Side-chain substitutions in a nanobody against a DUF4124 protein

The starting design is a 117-residue nanobody (VHH) that sits against a largely helical surface of a DUF4124 domain-containing protein from Xanthomonadales. All structures and binding effects described here are computed, not measured.

Target sequence: MQTLFAIALALNVSLPGATYKCRDAQGNWTAQACISAAPLPESDYIRQQRLRQAVYKQRRDVRDRLSMYCFRQDTRGSLYDCVDQQMLAYDIINQLAKQLGPISPNSAKLAGCMAENLDARSQATDYRRTMECYFLR

Starting nanobody: QVQLVESGGGLVQAGGSLRLSCAASGILVSASTVAWYRQDPGKQRALVARILLNGGTQYDDSVKGRFTISRDNAKNTVHLQMNSLKPEDTAVYYCNASYLFEVEEYWGQGTQVTVSS

The two are predicted to dock like this:
Amino acid sequence: MQTLFAIALALNVSLPGATYKCRDAQGNWTAQACISAAPLPESDYIRQQRLRQAVYKQRRDVRDRLSMYCFRQDTRGSLYDCVDQQMLAYDIINQLAKQLGPISPNSAKLAGCMAENLDARSQATDYRRTMECYFLR
Amino acid sequence: QVQLVESGGGLVQAGGSLRLSCAASGILVSASTVAWYRQDPGKQRALVARILLNGGTQYDDSVKGRFTISRDNAKNTVHLQMNSLKPEDTAVYYCNASYLFEVEEYWGQGTQVTVSS
């Protein structure tokens, strides 16, 4: 019977419950990166993690506003169909914004389309109408 | 590279006015949410005014009716008109911007506003 203990010693790895990780050159956490002589700056990893958490929170906040917007619309479909269609449009527009970049004149067009389709009561943007504004005008 | 440069700060007597300017490069103010923050010594930065993509504005209660934020898209600049200044308005004022939905924020270097009694 081979033991997990003998395998761990041969590979020079810690047993379960002991974890230590370092960031590699791409900023990913790996145990392999702990062998590197020049560890990555902790601030880049922390900044990226903070940005990822902020994106997740923003998306949730957008969905919450769209839920209120869709509820007031009294749509023939279910509330979830309205919200899901708006969230799909939101995701498409986010990808478009990243491709355009912060200095493109088309970014100003997109911002104008968003501004035209803001519902004052819910503070939600109608992202489907924003897509129509940007792509069809 | 995004850069925000504030100007227009200085020393002014109570009751006076200042106009702060935030000149942007590497980012369009017409595609951005732009804000002014203030920082008192030893404190975190606090929101003073914000202008949204739709042109809507938000103000801290202490400055409503006295301060006005505006956007000049042609000059790619945002302004803070500060009227009826009080000694408690003394702070370093920072310009802040974010592009469309993106969560990353950009900050200027700050400009000192000092209001003497």

Numbering is sequential along each chain and follows no antibody scheme. Residues belong to the nanobody unless identified as the target's.

CDR3 supplies most of the interface. Tyr99 lies against target Ala97, Gly101, Pro102 and Ser107, hydrogen bonding to the backbone of the first two and to the serine. Leu100 rests on target Ala97, Leu110 and Ala111. Phe101 packs against target Tyr90, Ile93, Asn94 and Met114, while its backbone hydrogen bonds to target Gln58. Val103 meets target Ala54, Val55 and Gln58, and Glu104 forms a salt bridge with target Arg47.

CDR1 runs beside a target loop. Ile27 touches target Pro102, while Leu28 makes a backbone-to-backbone hydrogen bond with that proline and leans on target Ile103. Ala31 contacts target Ser107, and Asn54 of CDR2 reaches target Ala115.

The first step is S32F+S98R, and the predicted effect is strongly negative. Neither Ser32 in CDR1 nor Ser98 in CDR3 has a stable target contact. Phe32 reaches target Pro102 and Phe101 adds target Ala97, while Arg98 finds no partner. These gains do not explain the decline, although two bulky side chains may be hard to accommodate beside the binding loops. The starting design is retained.

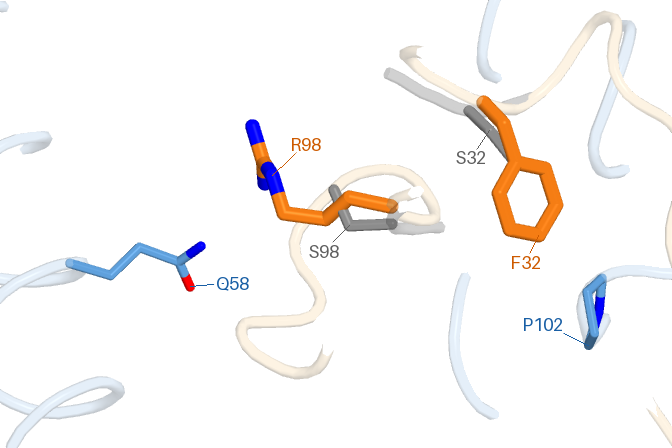
S32F+S98R near target Gln58 and Pro102, with old side chains in gray, new ones in orange and target residues in blue. These views use one predicted model apiece and draw its polar contacts as dashes; only those that persist from model to model count as bonds in the text.

The next step, G26P+V103A, is predicted to be highly deleterious. Gly26 in CDR1 only grazes target Pro102 and Ile103, whereas Val103 covers a helical patch around target Val55. The variant has no reliable pose, so its contacts are unknown. Proline may restrict the CDR1 backbone, or alanine may be too small to cover the patch. Neither is kept.

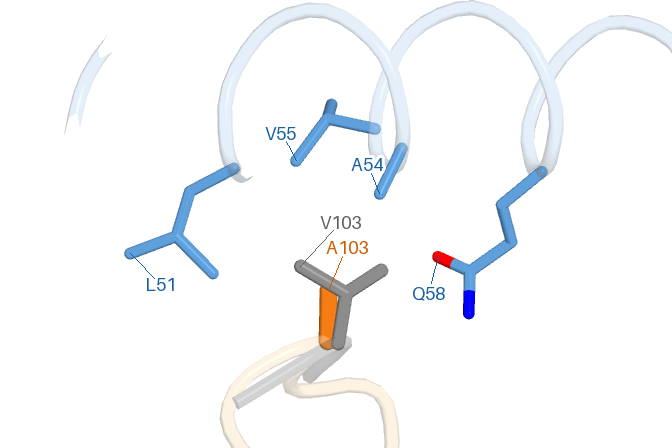
V103A overlaid on the earlier pose, with target Leu51, Ala54, Val55 and Gln58.

With L53I+L100N, predicted affinity is much lower. Leu53 in CDR2 has only marginal contact with target Ala111, Met114 and Ala115, while Leu100 sits on a nonpolar surface. The variant cannot be placed with confidence and is dropped. An asparagine amide would probably find few hydrogen bond partners on that surface, but its effect cannot be separated from that of Ile53.

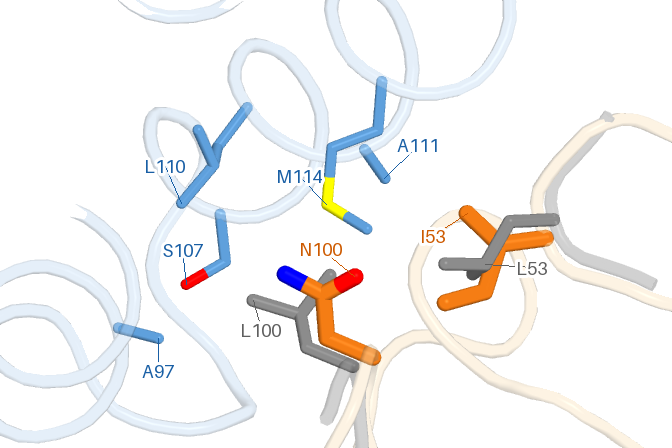
L53I+L100N overlaid on the earlier pose, with target Ala97, Leu110, Ala111 and Met114.

L53V+Y99T has a large negative predicted effect and is also discarded. No dependable pose emerges. Valine shortens a side chain that scarcely reaches the target, and threonine replaces the aromatic ring lying against the target loop. Although threonine retains a hydroxyl, it is probably too short to reach the backbone groups that Tyr99 bonds with.

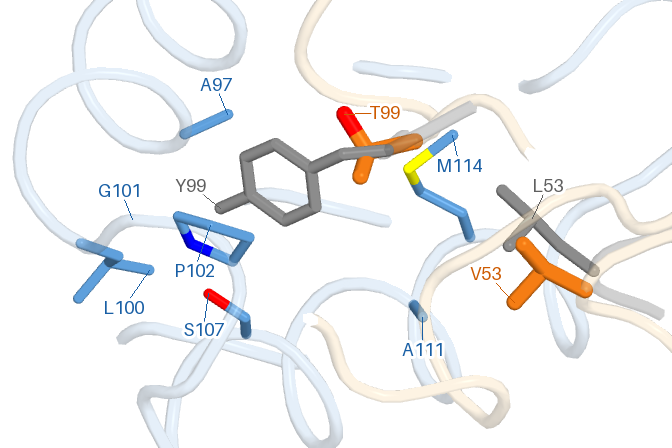
L53V+Y99T overlaid on the earlier pose, with target Ala97, Gly101, Pro102, Ser107 and Ala111.

The single substitution E105S, in CDR3, is predicted to be beneficial. Neither glutamate nor serine holds a target contact here. Nearby, Phe101 gains target Ala97 and Glu104 gains target Leu51, while Val103 loses target Gln58. The benefit appears indirect, perhaps because a small, uncharged residue lets the loop settle differently. This variant becomes the best design so far.

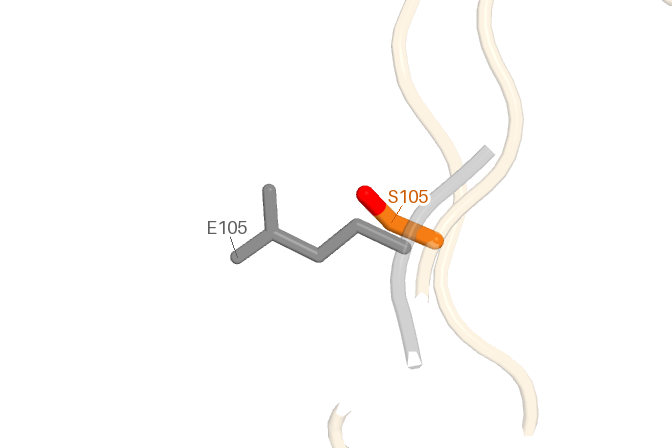
E105S, with no target residue close enough to be drawn.

On this background, Y99M gives much lower predicted affinity. Methionine keeps only the contact with target Pro102, losing the packing and hydrogen bonds with target Ala97, Gly101 and Ser107. Adjustments elsewhere, including Leu53 reaching target Ala111, do not compensate. Because the substitution stands alone, it isolates the value of Tyr99: the site seems to need a flat ring carrying a well-placed hydroxyl, and a flexible thioether offers neither. Tyrosine stays.

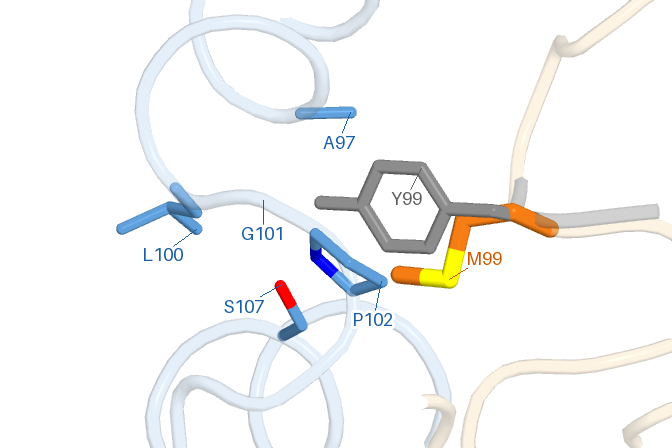
Y99M with target Ala97, Leu100, Gly101, Pro102 and Ser107.

For A31Y+F101Y, the predicted effect is strongly negative. Ala31 lies against target Ser107, and Phe101 occupies a mostly hydrophobic site that now includes target Ala97 and Tyr127. With no trustworthy pose for the variant, the cause is uncertain. A large ring may not fit at position 31, or the added hydroxyl at position 101 may be buried without a partner. Both are set aside.

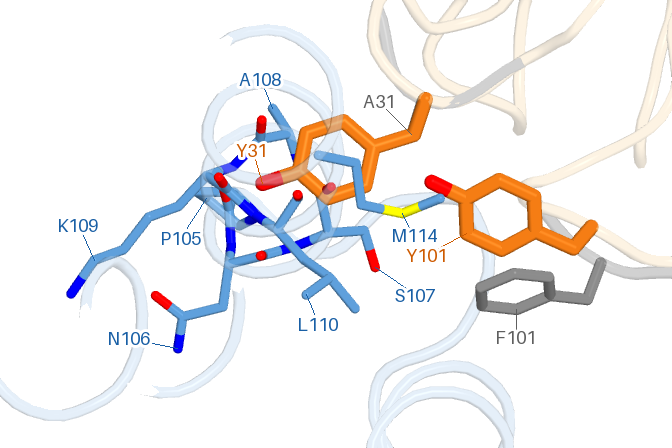
A31Y+F101Y overlaid on the earlier pose, with target Pro105 through Leu110 and Met114.

L28F+S30A, both in CDR1, lowers predicted affinity. Phe28 keeps the backbone bond to target Pro102 and the contact with target Ile103, and adds target Ser104. Ala30, like serine, only brushes target Ala108 and Ala111. However, the nanobody shifts and Tyr99 loses its hydrogen bond to target Ser107. The rearrangement may cost more than the added contact returns, and the pair is not kept.

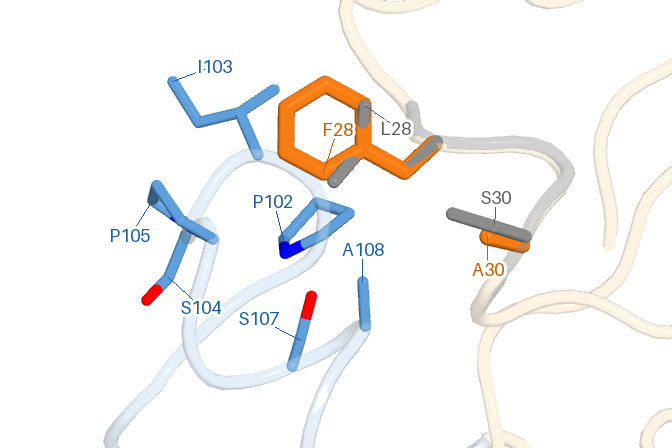
L28F+S30A with the old binder overlaid on the new pose, near target Pro102, Ile103, Ser104 and Ala108.

The step L100D+F101W is predicted to be severely deleterious. It alters two adjacent hydrophobic contacts, Leu100 on target Ala97 and Ala111 and Phe101 around target Ile93 and Met114, and leaves the pose unresolved. Burying a carboxylate is generally costly, and tryptophan may be too large for the phenylalanine site. Either could account for the result, and neither is retained.

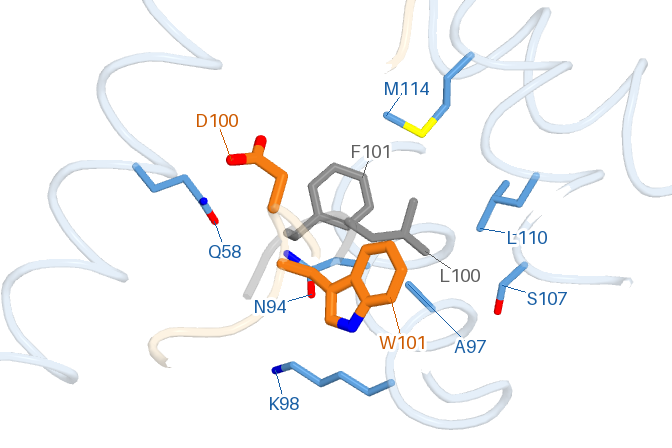
L100D+F101W overlaid on the earlier pose, with target Gln58, Asn94, Ala97, Leu110 and Met114.

With Q58I+E102D, predicted affinity is higher. The nanobody's Gln58 in CDR2 and Glu102 in CDR3 make no persistent target contact, and neither do their replacements. Val103 loses a contact with target Leu51, so the contacts do not explain the gain. An effect on loop shape is possible. Both substitutions join E105S in the best design so far.

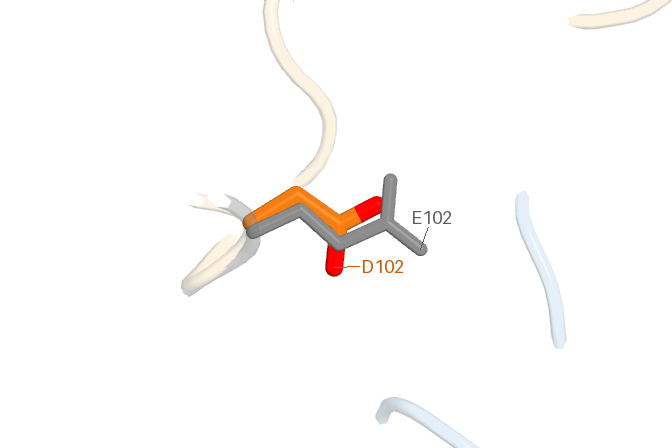
E102D, with no target residue near enough to be shown.

The predicted effect of G56S+L100I is positive. Position 56 in CDR2 has no stable target contact before or after. Leu100 at this stage touches target Ala97 and Ala111; isoleucine keeps both and also reaches target Leu110 and Met114. Leu53 now packs against target Ala111, and Val103 regains target Gln58. The differently branched side chain plausibly fits this nonpolar patch better, although Ser56 may contribute. Both are carried forward.

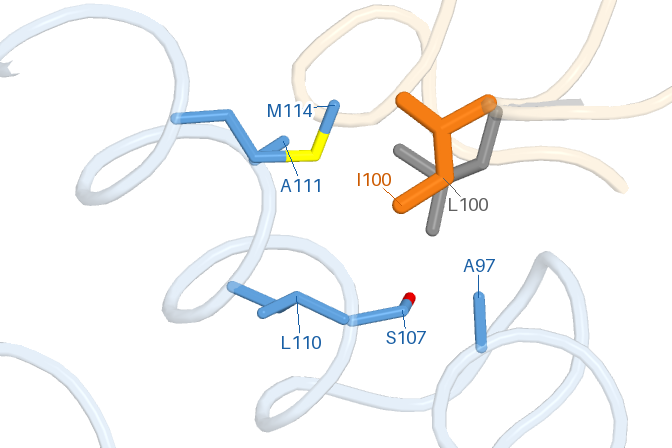
L100I with target Ala97, Ser107, Leu110, Ala111 and Met114.

G26S+L28Y is predicted to be deleterious. Ser26 stays at the fringe of the target loop, as glycine does. Tyr28 preserves the leucine's interactions and adds target Ser104, but Ile100 loses target Met114. As with Phe28, an aromatic ring extends the local contact while an interaction elsewhere disappears, which suggests that extra bulk here may disturb the overall fit. The best design so far is unchanged.

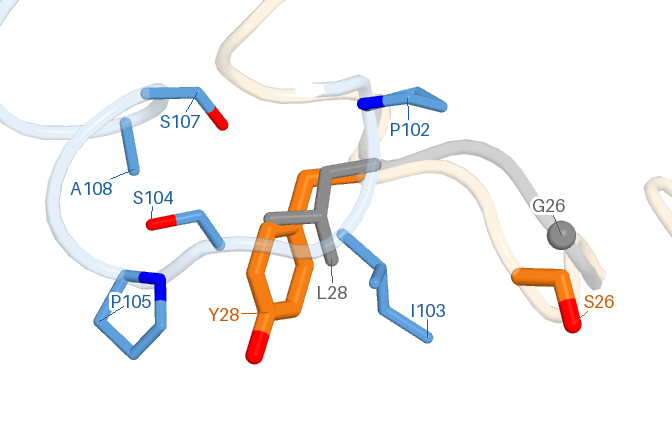
G26S+L28Y with target Pro102, Ile103, Ser104 and Pro105.

Predicted affinity is far lower with L28Y+Y99W. Both original residues engage the target loop around Pro102, and the variant has no convincing pose. Since Tyr28 allows a defined pose in the preceding step, tryptophan is the likelier cause, though it is not tested alone. Its larger ring lacks the tyrosine hydroxyl, so aromatic character may not suffice at position 99. The pair is rejected.

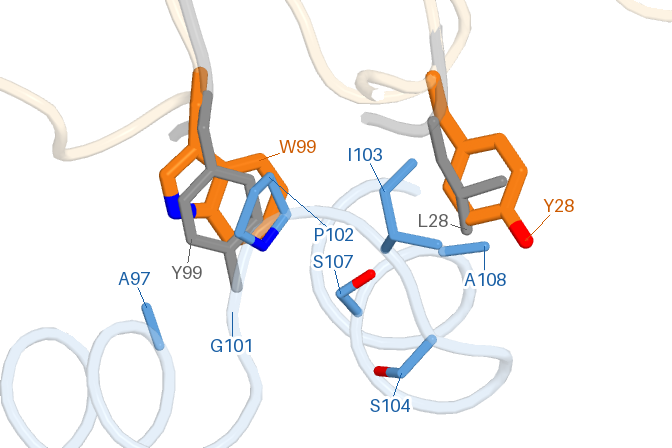
L28Y+Y99W with target Ala97, Gly101, Pro102, Ile103 and Ser107.

I27T+S30T, in CDR1, has a strongly negative predicted effect. Thr27 only skims target Pro102, where isoleucine packs against it. Thr30 engages more than serine does, hydrogen bonding to the backbone of target Pro102 and touching target Ser107. Meanwhile Leu28 loses target Ile103 and Leu53 loses target Ala111. The new hydrogen bond apparently cannot repay the lost hydrophobic packing, and the variant is dropped.

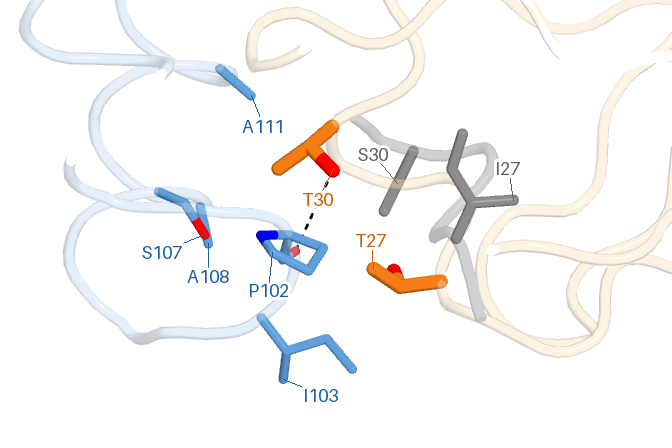
I27T+S30T with the old binder overlaid on the new pose, near target Pro102, Ile103, Ser107 and Ala111.

N54R+E104Y is predicted to be highly deleterious. Asn54 rests on target Ala115 and Leu118, while Glu104 pairs with target Arg47 and touches target Leu51. The variant cannot be positioned reliably. Tyrosine cannot form the salt bridge, and a long, charged arginine may suit the nonpolar patch poorly, but their separate costs are unknown. Neither is adopted.

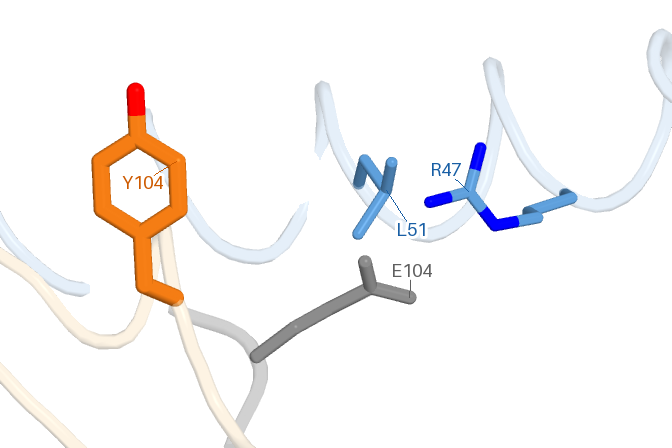
E104Y overlaid on the earlier pose, with target Arg47 and Leu51.

The substitution I27E gives lower predicted affinity. Glutamate leaves target Pro102 and lies instead against target Ser104, Pro105 and Ala108. Val2 takes over the contact with target Ile103 from Leu28, Asn54 loses target Ala115, and Val103 loses target Gln58. A hydrophobic residue on the proline thus seems to help hold the wider interface in register. Ile27 is retained.

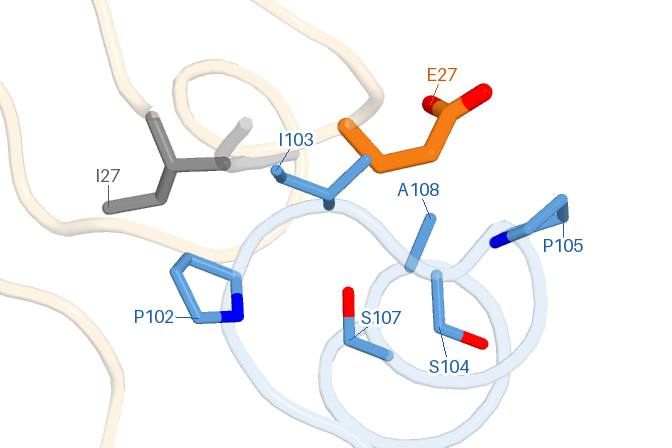
I27E with the old binder overlaid on the new pose, near target Pro102, Ser104, Pro105 and Ala108.

The best design overall carries G56S+Q58I+L100I+E102D+E105S. Its interface is modelled with confidence, and its predicted affinity is much higher than that of the starting design.

Final nanobody: QVQLVESGGGLVQAGGSLRLSCAASGILVSASTVAWYRQDPGKQRALVARILLNGSTIYDDSVKGRFTISRDNAKNTVHLQMNSLKPEDTAVYYCNASYIFDVESYWGQGTQVTVSS

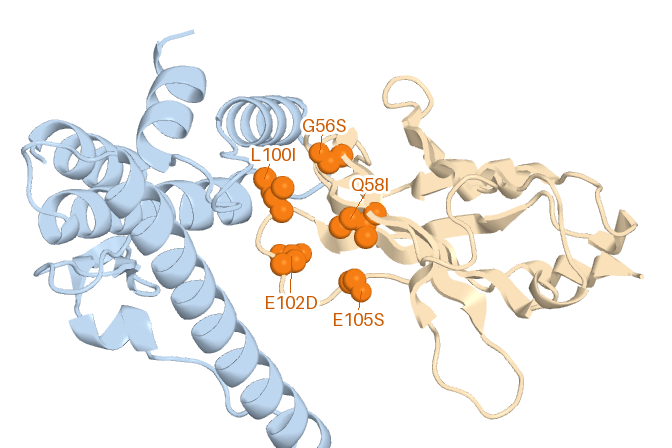
The final complex, with the target in pale blue, the nanobody in pale orange and side chains that differ from the start as orange spheres.

Against this target, the predictions favor an interface carried by CDR3. Position 99 calls for tyrosine, which combines ring packing with hydrogen bonds to the backbone of target Ala97 and Gly101. Position 100 suits a branched hydrophobic residue, with isoleucine in the best design, and position 101 suits phenylalanine. Val103 on the target helix and Glu104 opposite target Arg47 complete this surface. In CDR1, aliphatic Ile27 and Leu28 are favored along target Pro102 and Ile103. Residues without direct contacts can also help, as Ser105 does.

The predictions most directly disfavor methionine at position 99 and glutamate at position 27. Paired substitutions also caution against polar or charged residues at 100, larger rings at 99 or 101, aromatics at 28 or 31, a smaller residue at 103, and loss of the acid at 104. They favor preserving the existing hydrophobic packing and the Tyr99 bonds to the target backbone over adding new contacts through CDR1.